# Designing a minibinder against a Marinobacter TPR protein

The binder covers a largely helical surface of the tetratricopeptide TPR_2 repeat protein-like protein from Marinobacter. This surface offers a patch of arginines and tyrosines, a partly hydrophobic site among the helices, and a polar stretch. All structures and binding outcomes here are computed rather than measured.

Target sequence: MEKINNDTRFFSRLWTVVWGSLFGLMLTGCAAFSAQEPSVDAGQSSDMIISCSDVIQPEHQVELDAIDGLIESRRYYAGLAKLESLSFDTQAHWLRWAQLLGQVDQLAHSEKIFRAVAGECGSYKAYHGLGVVYVKQQKLDRAVEILSTAKDLAPADASVRNDYGYALMRIGRYDRAAFELRTAFELSEGNASSRQNMIAAYYLVGGDASLSNLQREVGMTDDQIQRGRALARTLLEEAP

Starting minibinder, 73 residues: MKTFEELKKEIDDLSFEEKIELEEQLFEELDEEDEEPDHSWPAWRIGINGELSSYPSVPEALARLLKEIKEKK

Backbone model:
């Protein structure tokens, strides 16, 4: 999973509505699920039948690798178009779909799919994705709750710990955020984004004194400390 | 010359196919650049709108590419 920049400029709710309108034909198909699929089920069966299969056949591997290549090269619209041309035979297909929808700022649709996968499959990846969508939607209390569930299911997943710690930082729980982000940094063996988030959390806990102690303990460069401090100041300026 | 908010509104007005074209051209240019993105919040890719704020060269490239796409209309 590639890193996400905190500077979100997603003001394209109109863009989400446009996508919803394009798929709106399916809203009137079945009364039983219209409340959960406001305009999003284009190209799938009339019922949203989630596959929870973790079995990846060779043909699935080829097509999922192609999707992952597009994601890695930041071709999210192209990745979404290609994925929607496929049969969703595995949980990974559904998870990629929800992820790509979030990447193209269709957050309501992404949320709906992650929630459905979490409900049907109970996988930590679905809870993780749902929590990230809640962060993007500024639903920070809900994000913390769902990411806590993902963390309980996968306590050694560095990305889950990082995103949980980030969400805690966003709601002002700085001591707990610092703990989770330190854990993420160690689990990822020094990942740069976890480092920057960890430094920001330590600054929010105890200012420059806290950073001096961290720098001595972990051996960070002055530039790394500066980037984390700058992030912390940005978060304080953006706090509601 | 245009602000990021103005550019974002222009992106939102594109058709889906035009967004794919913009995305392809923009990130081909970025893939040839030796730029590092900002690493704040790493779990997800932030999408095309978030990527616009992550790279110093993006605003100029975006303004040029949007003009080219609009001139095809």
């Amino acid at each position: 999973m590639e890193k996400i920049n905190n500077d979100t400029r997603f003001f394209s709710r109109l863009w989400t509505v446009v996508w919803g309108s394009l798929f709106g034909l399916m809203l009137t198909g079945c009364a039983a699920f219209s409340a959960q699929e406001p305009s999003v089920d284009a190209g799938q069966s009339s019922d949203m039948i989630i596959s929870c299969s973790d079995v990846i056949q060779p043909e699935h591997q080829v097509e999922l690798d192609a999707i992952d290549g597009l994601i890695e090269s930041r071709r999210y619209y192209a990745g979404l178009a290609k994925l929607e041309s496929l049969s969703f035979d595995t949980q990974a297909h559904w998870l990629r779909w929800a992820q790509l929808l979030g990447q193209v700022d269709q957050l309501a649709h992404s949320e709906k799919i992650f929630r459905a996968v979490a409900g049907e499959c109970g996988s930590y990846k679905a809870y993780h994705g749902l929590g990230v969508v809640y962060v993007k939607q500024q639903k920070l209390d809900r994000a913390v709750e769902i990411l806590s569930t993902a963390k309980d299911l996968a306590p050694a997943d560095a990305s889950v710990r990082n995103d949980y710690g980030y969400a805690l930082m966003r709601i002002g729980r700085y001591d707990r955020a610092a703990f989770e982000l330190r854990t993420a940094f160690e689990l990822s063996e020094g990942n740069a984004s976890s480092r920057q988030n960890m430094i920001a959390a330590y600054y929010l806990v105890g200012g420059d004194a806290s950073l001096s102690n961290l720098q001595r303990e972990v051996g960070m460069t002055d530039d790394q400390i500066q980037r984390g401090r700058a992030l912390a100041r940005t978060l304080l300026e953006e706090a509601p | 010359m245009k602000t990021f908010e103005e550019l974002k509104k222009e992106i939102d007005d594109l058709s889906f196919e035009e967004k794919i074209e913009l995305e392809e051209q923009l990130f081909e240019e970025l893939d040839e650049e030796d730029e590092e993105p900002d690493h704040s919040w790493p779990a997800w890719r932030i999408g095309i709108n978030g990527e616009l704020s992550s790279y110093p060269s993006v605003p100029e490239a975006l303004a040029r590419l949007l003009k080219e796409i609009k001139e095809k209309k």

The binder's second helix lies against target Arg74 to Ala81, and the following loop reaches toward target Val132 and Gln196. Each variant is built on the best design so far, called the current lead.

1. Binder Phe4, in the first helix and without steady target contact, changes to Tyr. Judged against the current lead, this replacement confers diminished predicted binding and is dropped. The variant has no reliably modelled pose, and the contacts do not explain why.

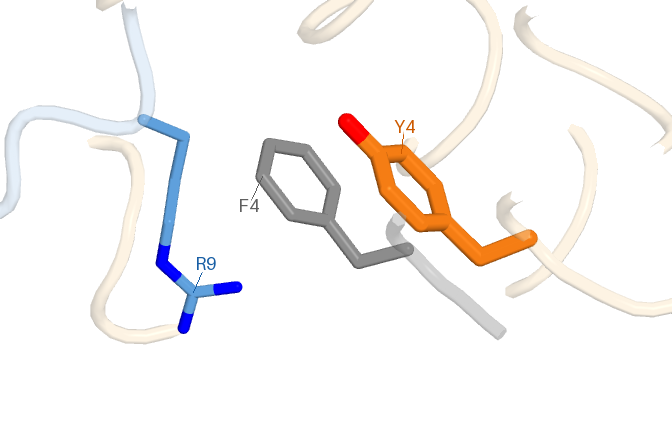
Phe4 (gray) to Tyr (orange), laid onto the earlier pose, with target Arg9 (blue). Throughout, dashed lines are the polar contacts of just the one model drawn; the description keeps to bonds found in a majority of the models.

2. Three binder replacements come together: Glu24 to Asp in the second helix, and Asp38 to Glu and Ala43 to Ser in the loop. The old residues respectively graze target Arg75, hydrogen-bond to target Gln196 and graze target Asp163. Predicted binding goes up sharply, making this the current lead. In a shifted pose, Asp24 forms a salt bridge and backbone hydrogen bond with Arg75, Ser43 bonds to Asp163 through both hydroxyl and backbone, and Glu38 has no steady contact. The new polar pairings plausibly help, though no replacement is isolated.

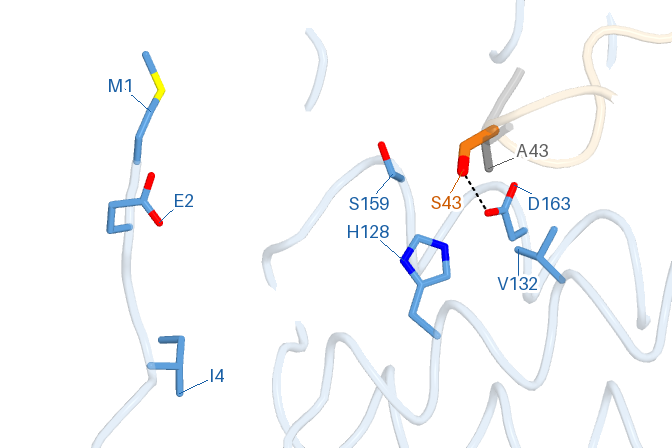
Ala43 to Ser, with target His128, Val132, Ser159 and Asp163.

3. Binder Leu30, in the second helix with no steady target contact, changes to His. The thing to know is that this greatly weakens the predicted interaction, so Leu stays. His30 also lacks steady contact, but binder Glu23 loses its packing against target Arg74, and binder Asp24 its backbone bond to target Arg75. Leucine may help position the helix.

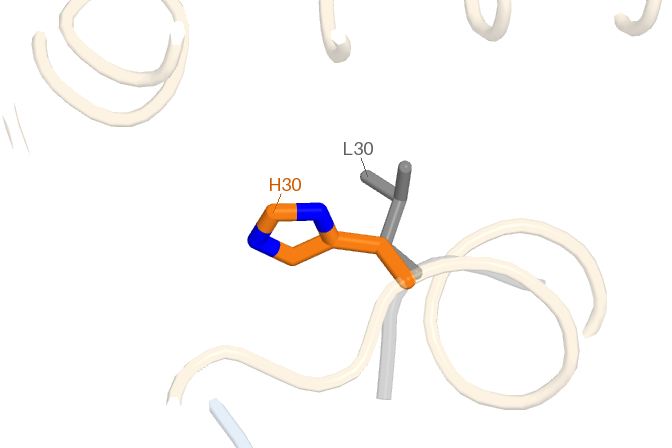
Leu30 to His, with no target residue close enough to draw.

4. Binder Ile46, a loop residue resting against target Asp105, Leu107 and Lys136, changes to Pro. In this variant, modelled binding is stronger, and it becomes the current lead. Pro46 only brushes target Arg74 and Tyr76, but binder Trp44 gains contact with target Phe114, and binder Glu23 bonds to the backbone of target Ala78. Proline's restricted backbone may favor a useful loop shape.

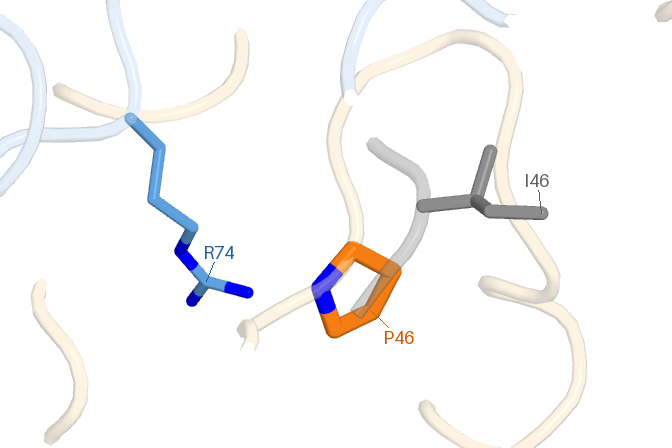
Ile46 to Pro, with target Arg74 and the old binder laid onto the new pose.

5. Binder Phe16 changes to Met in the second helix, with His39 to Gly and Arg45 to Gly in the loop. Phe16 lies against target Tyr77 and Ala81, and His39 grazes target Gln196. Arg45 touches target Arg74 and hydrogen-bonds with target Glu72, Tyr76 and Gln103. Judged against the current lead, the set confers much diminished predicted binding and is dropped. The pose shifts, Met16 keeps only Tyr77, and the backbones of Gly39 and Gly45 bond to target Gln196 and Lys136 respectively. Loop rearrangement may contribute.

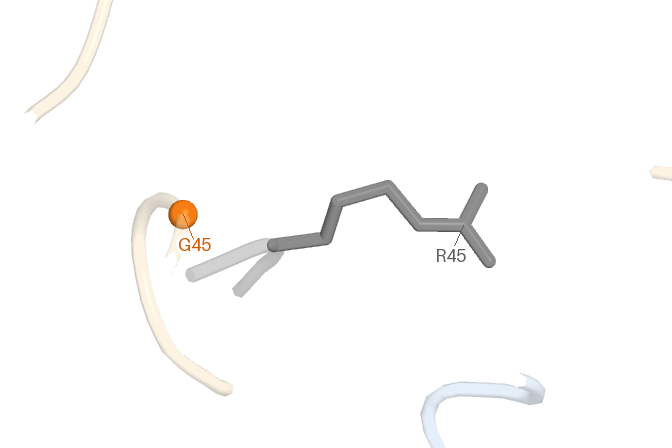
Arg45 to Gly, with the old binder laid onto the new pose and no target residue close enough to draw.

6. Binder Glu23 changes to Lys, Asp24 to Trp, and loop residue Asn49 to Phe. From the second helix, Glu23 bonds to the backbone of target Tyr76, Tyr77 and Ala78, while Asp24 pairs with target Arg75. Asn49 bonds to target Tyr77. Predicted binding goes down steeply, and the current lead stays. No dependable pose emerges, perhaps because an arginine-rich patch now faces a lysine and has lost its acidic partners at these positions.

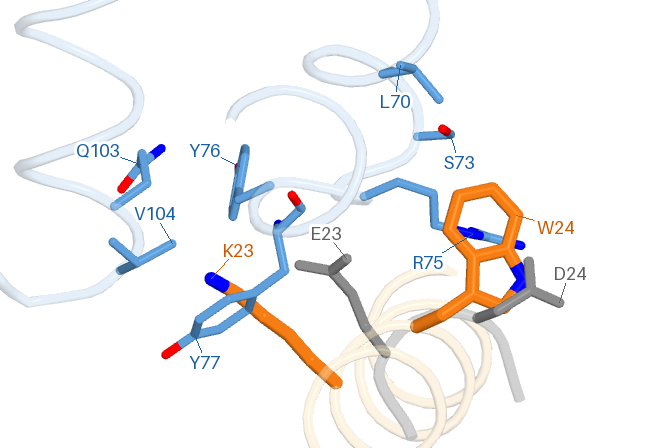
Glu23 to Lys and Asp24 to Trp, laid onto the earlier pose, with target Arg75, Tyr76 and Tyr77.

7. Binder Asn49, which hydrogen-bonds to target Tyr77 and nestles against it, Val104 and Asp105, changes to Ile. This weakens the predicted interaction, so Asn stays. Ile49 touches only target Asp105. The likely cost is the amide's hydrogen bond and fit, which a branched hydrocarbon does not reproduce.

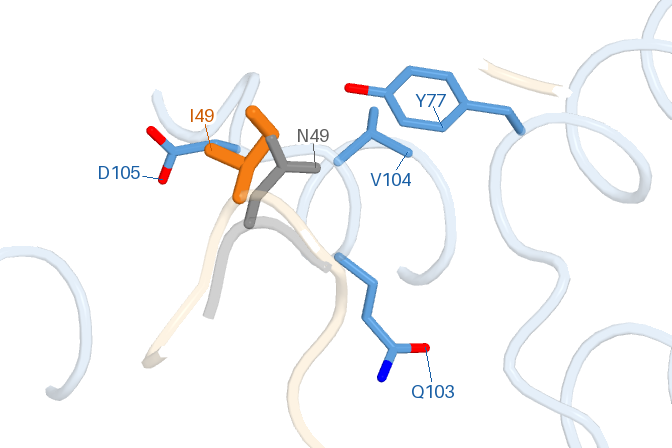
Asn49 to Ile, with target Tyr77, Gln103, Val104 and Asp105.

8. Binder Phe16 changes to Ile, Pro37 to Trp and Arg45 to Tyr. Phe16 touches target Tyr77 and Ala81, loop residue Pro37 skims target Gln196 and Arg227, and Arg45 reaches the backbone of target Glu72. In this variant, computed binding is far weaker than in the current lead, which stays. Ile16 keeps its partners, Trp37 has no steady contact, and Tyr45 loses the Glu72 bond. That loss or a looser loop could be responsible.

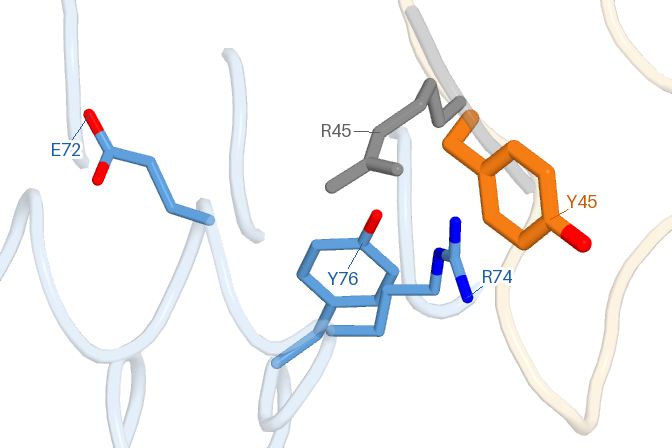
Arg45 to Tyr, with target Glu72, Arg74 and Tyr76.

9. Binder Arg45 alone changes to Gly. Its side chain meets target Glu72 and Arg74, while its backbone bonds to target Tyr76 and Gln103. Judged against the current lead, the replacement confers greatly diminished predicted binding and is dropped. The pose shifts, Gly45 merely grazes target Lys136, and binder Asn49 leaves target Tyr77. Arginine seems to help hold the loop in place.

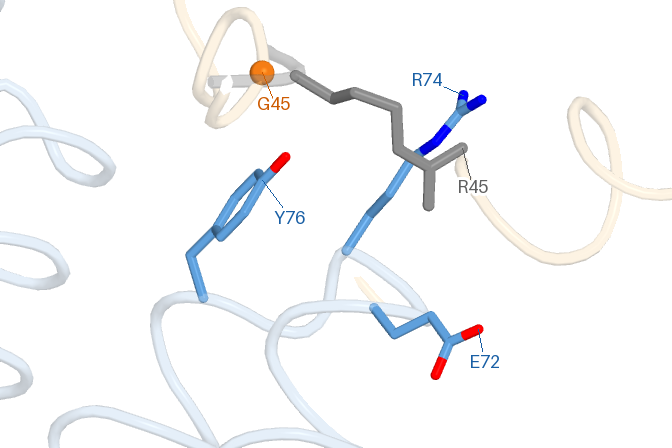
Arg45 to Gly, with target Glu72, Arg74 and Tyr76.

10. In the binder's second helix, Glu23 and Asp24 both change to Phe, and Phe27 to Val. The acids engage the target's Arg74 to Ala78 segment, and Phe27 leans on target Arg74. Predicted binding goes down sharply, so none is kept. There is no reliable pose, plausibly because aromatic rings cannot replace the acids' hydrogen bonds and charge pairing.

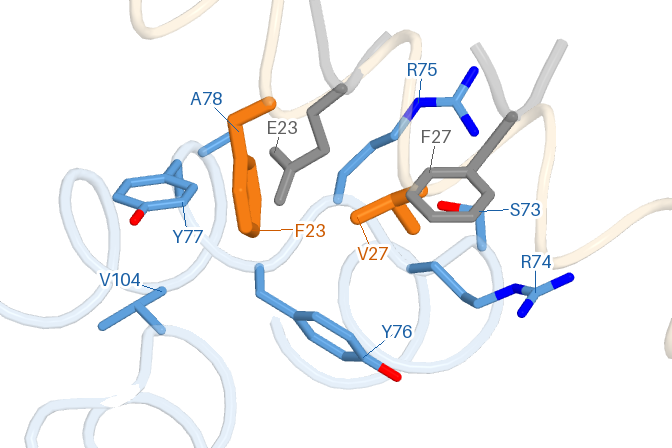
Glu23 to Phe and Phe27 to Val, laid onto the earlier pose, with target Arg74, Arg75, Tyr76 and Tyr77.

11. Binder His39, lightly touching target Gln196, changes to Gly. This leaves the predicted interaction about the same, and the current lead stays. The pose shifts, Gly39 skims target Gln196, Asn197 and Leu231, and binder Glu38 pairs with target Arg227. The histidine ring appears dispensable.

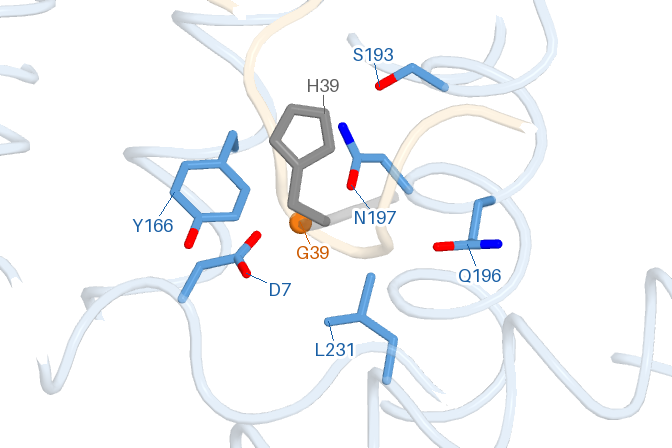
His39 to Gly, with target Gln196, Asn197 and Leu231.

12. Binder Phe27 changes to Leu, Ser40 to Gly and Asn49 to Gln. Phe27 touches target Arg74, loop residue Ser40 brushes target Tyr166, Gln196, Asn197 and Leu231, and Asn49 meets target Tyr77, Val104 and Asp105. In this variant, modelled binding is far weaker, and the set is dropped. Leu27 adds contact with target Arg75, and Gly40 keeps the light contacts. Gln49 still bonds to Tyr77 but packs only against Asp105. Poorer fit or added flexibility may contribute.

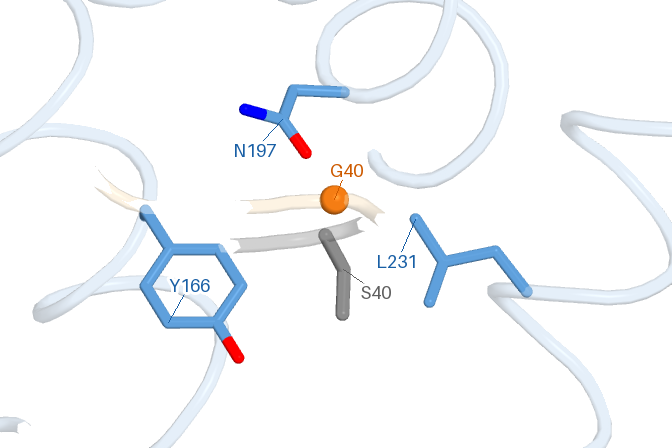
Ser40 to Gly, with target Tyr166, Asn197 and Leu231.

13. Binder Glu33, in the second helix without steady target contact, changes to Leu. Judged against the current lead, this confers improved predicted binding and is carried forward. Leu33 has no steady contact either, so the contacts do not explain the gain. Leucine might stabilize this very acidic helix.

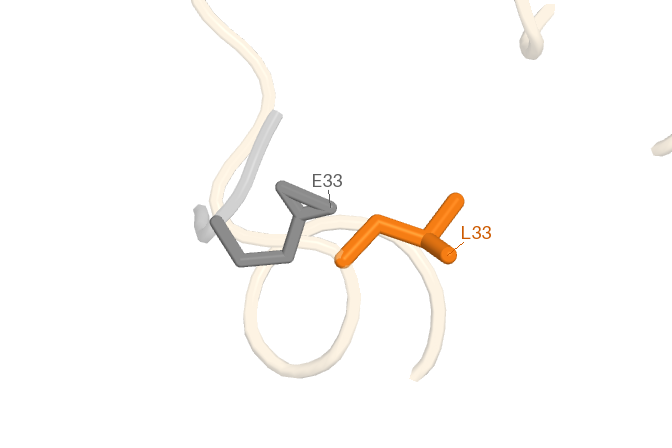
Glu33 to Leu, with no target residue close enough to draw.

14. Binder Trp41, a loop residue grazing target Asn162, Ser193 and Asn197, changes to Ser. Predicted binding goes down, so Trp stays. Ser41 brushes the same residues plus target Tyr166, and the pose shifts. The bulky ring may help seat the loop despite its light contacts.

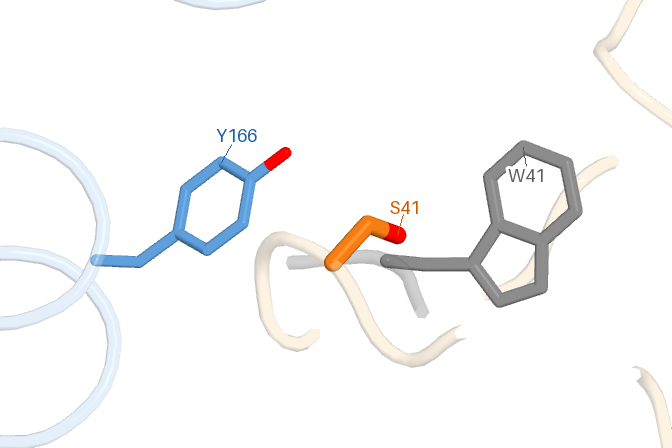
Trp41 to Ser, with target Tyr166 and the old binder laid onto the new pose.

15. Binder Arg45, bonded to the backbone of target Glu72 and close to the like charge of target Arg74, changes to Glu. The thing to know is that this weakens the predicted interaction, so Arg stays. Glu45 gains a salt bridge with Arg74 and keeps its own backbone bonds, but loses Glu72. Donating that hydrogen bond may matter more than pairing charges.

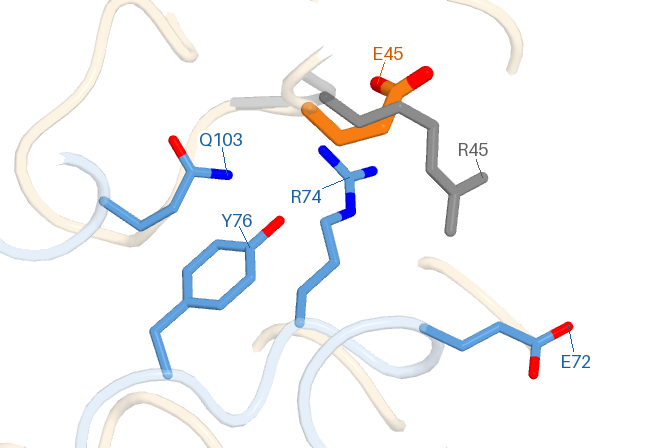
Arg45 to Glu, with target Glu72, Arg74, Tyr76 and Gln103.

16. In the binder's loop, Pro37 changes to Leu, Trp41 to Ser and Arg45 to Gly. The first two skim the polar stretch around target Gln196 and Asn197, while Arg45 engages target Glu72, Arg74, Tyr76 and Gln103. In this variant, computed binding is far weaker than in the current lead, which stays. The pose shifts, Leu37 grazes Arg74, Ser41 meets target Tyr166 and bonds to Asn197, and Gly45 retains only Tyr76. The new contacts apparently cannot offset an altered loop.

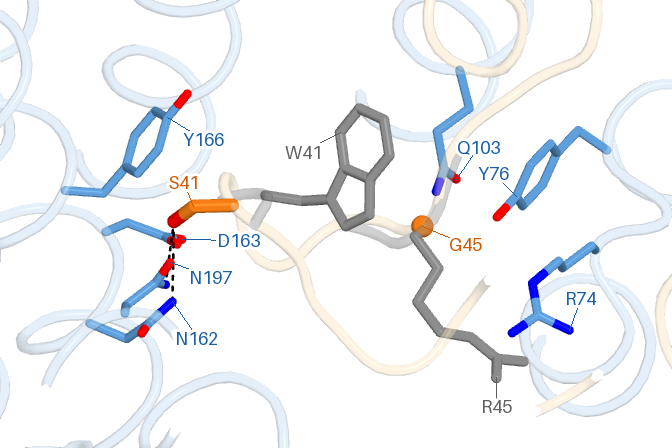
Arg45 to Gly and Trp41 to Ser, with target Arg74, Tyr76, Tyr166 and Asn197.

17. Binder Glu23, lying along target Arg74 to Tyr77 and bonded to the backbone of target Tyr76 and Tyr77, changes to Gln. Judged against the current lead, this confers greatly diminished predicted binding and is dropped. No dependable pose remains. Since glutamine is nearly the same size, the charged carboxylate is probably what suits these backbone NH groups and nearby arginines.

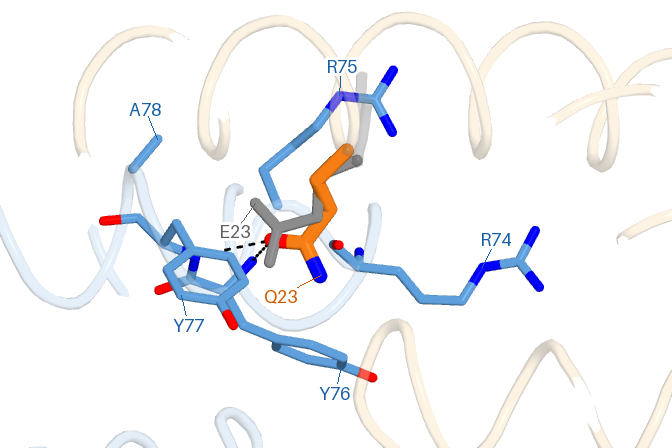
Glu23 to Gln, with target Arg74, Arg75, Tyr76, Tyr77 and Ala78.

The best design is variant 13, carrying Glu24 to Asp, Glu33 to Leu, Asp38 to Glu, Ala43 to Ser and Ile46 to Pro. Its interface is confidently modelled, and its predicted binding is far better than the starting design's.

Final sequence: MKTFEELKKEIDDLSFEEKIELEDQLFEELDELDEEPEHSWPSWRPGINGELSSYPSVPEALARLLKEIKEKK

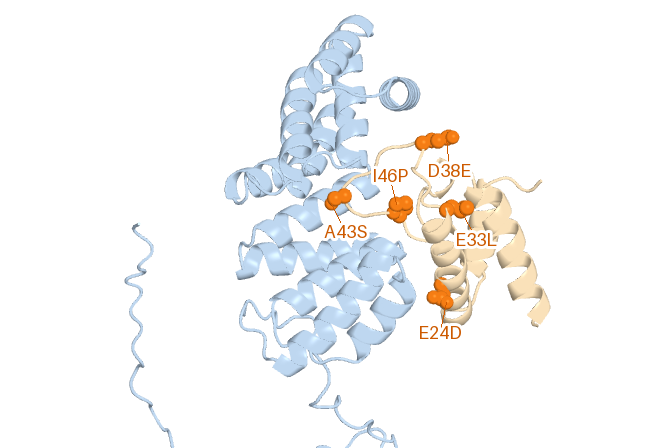
The final complex, with the target pale blue, the binder pale orange and side chains that differ from the start as orange spheres.

The predictions favor an acidic helix face against target Arg74 to Tyr77. Binder Glu23 has the clearest support, while binder Asp24 and Asp31 pair with target Arg75. The binder's hydrophobic Phe16, Ile20 and Phe27 pack alongside, though none is tested alone.

In the binder's loop, the predictions favor a long hydrogen-bond donor at Arg45, a short amide at Asn49, bulk at Trp41 and proline at position 46. Binder Ser43 offers a hydroxyl to target Asp163, and binder Trp44, never replaced, rests against target Phe114, Val132 and Val133.

The predictions argue against neutralizing binder Glu23, putting glycine or glutamate at position 45, or making position 49 hydrophobic. They also favor keeping binder Phe4, Leu30 and Leu33: a residue without steady target contact is not necessarily free to change.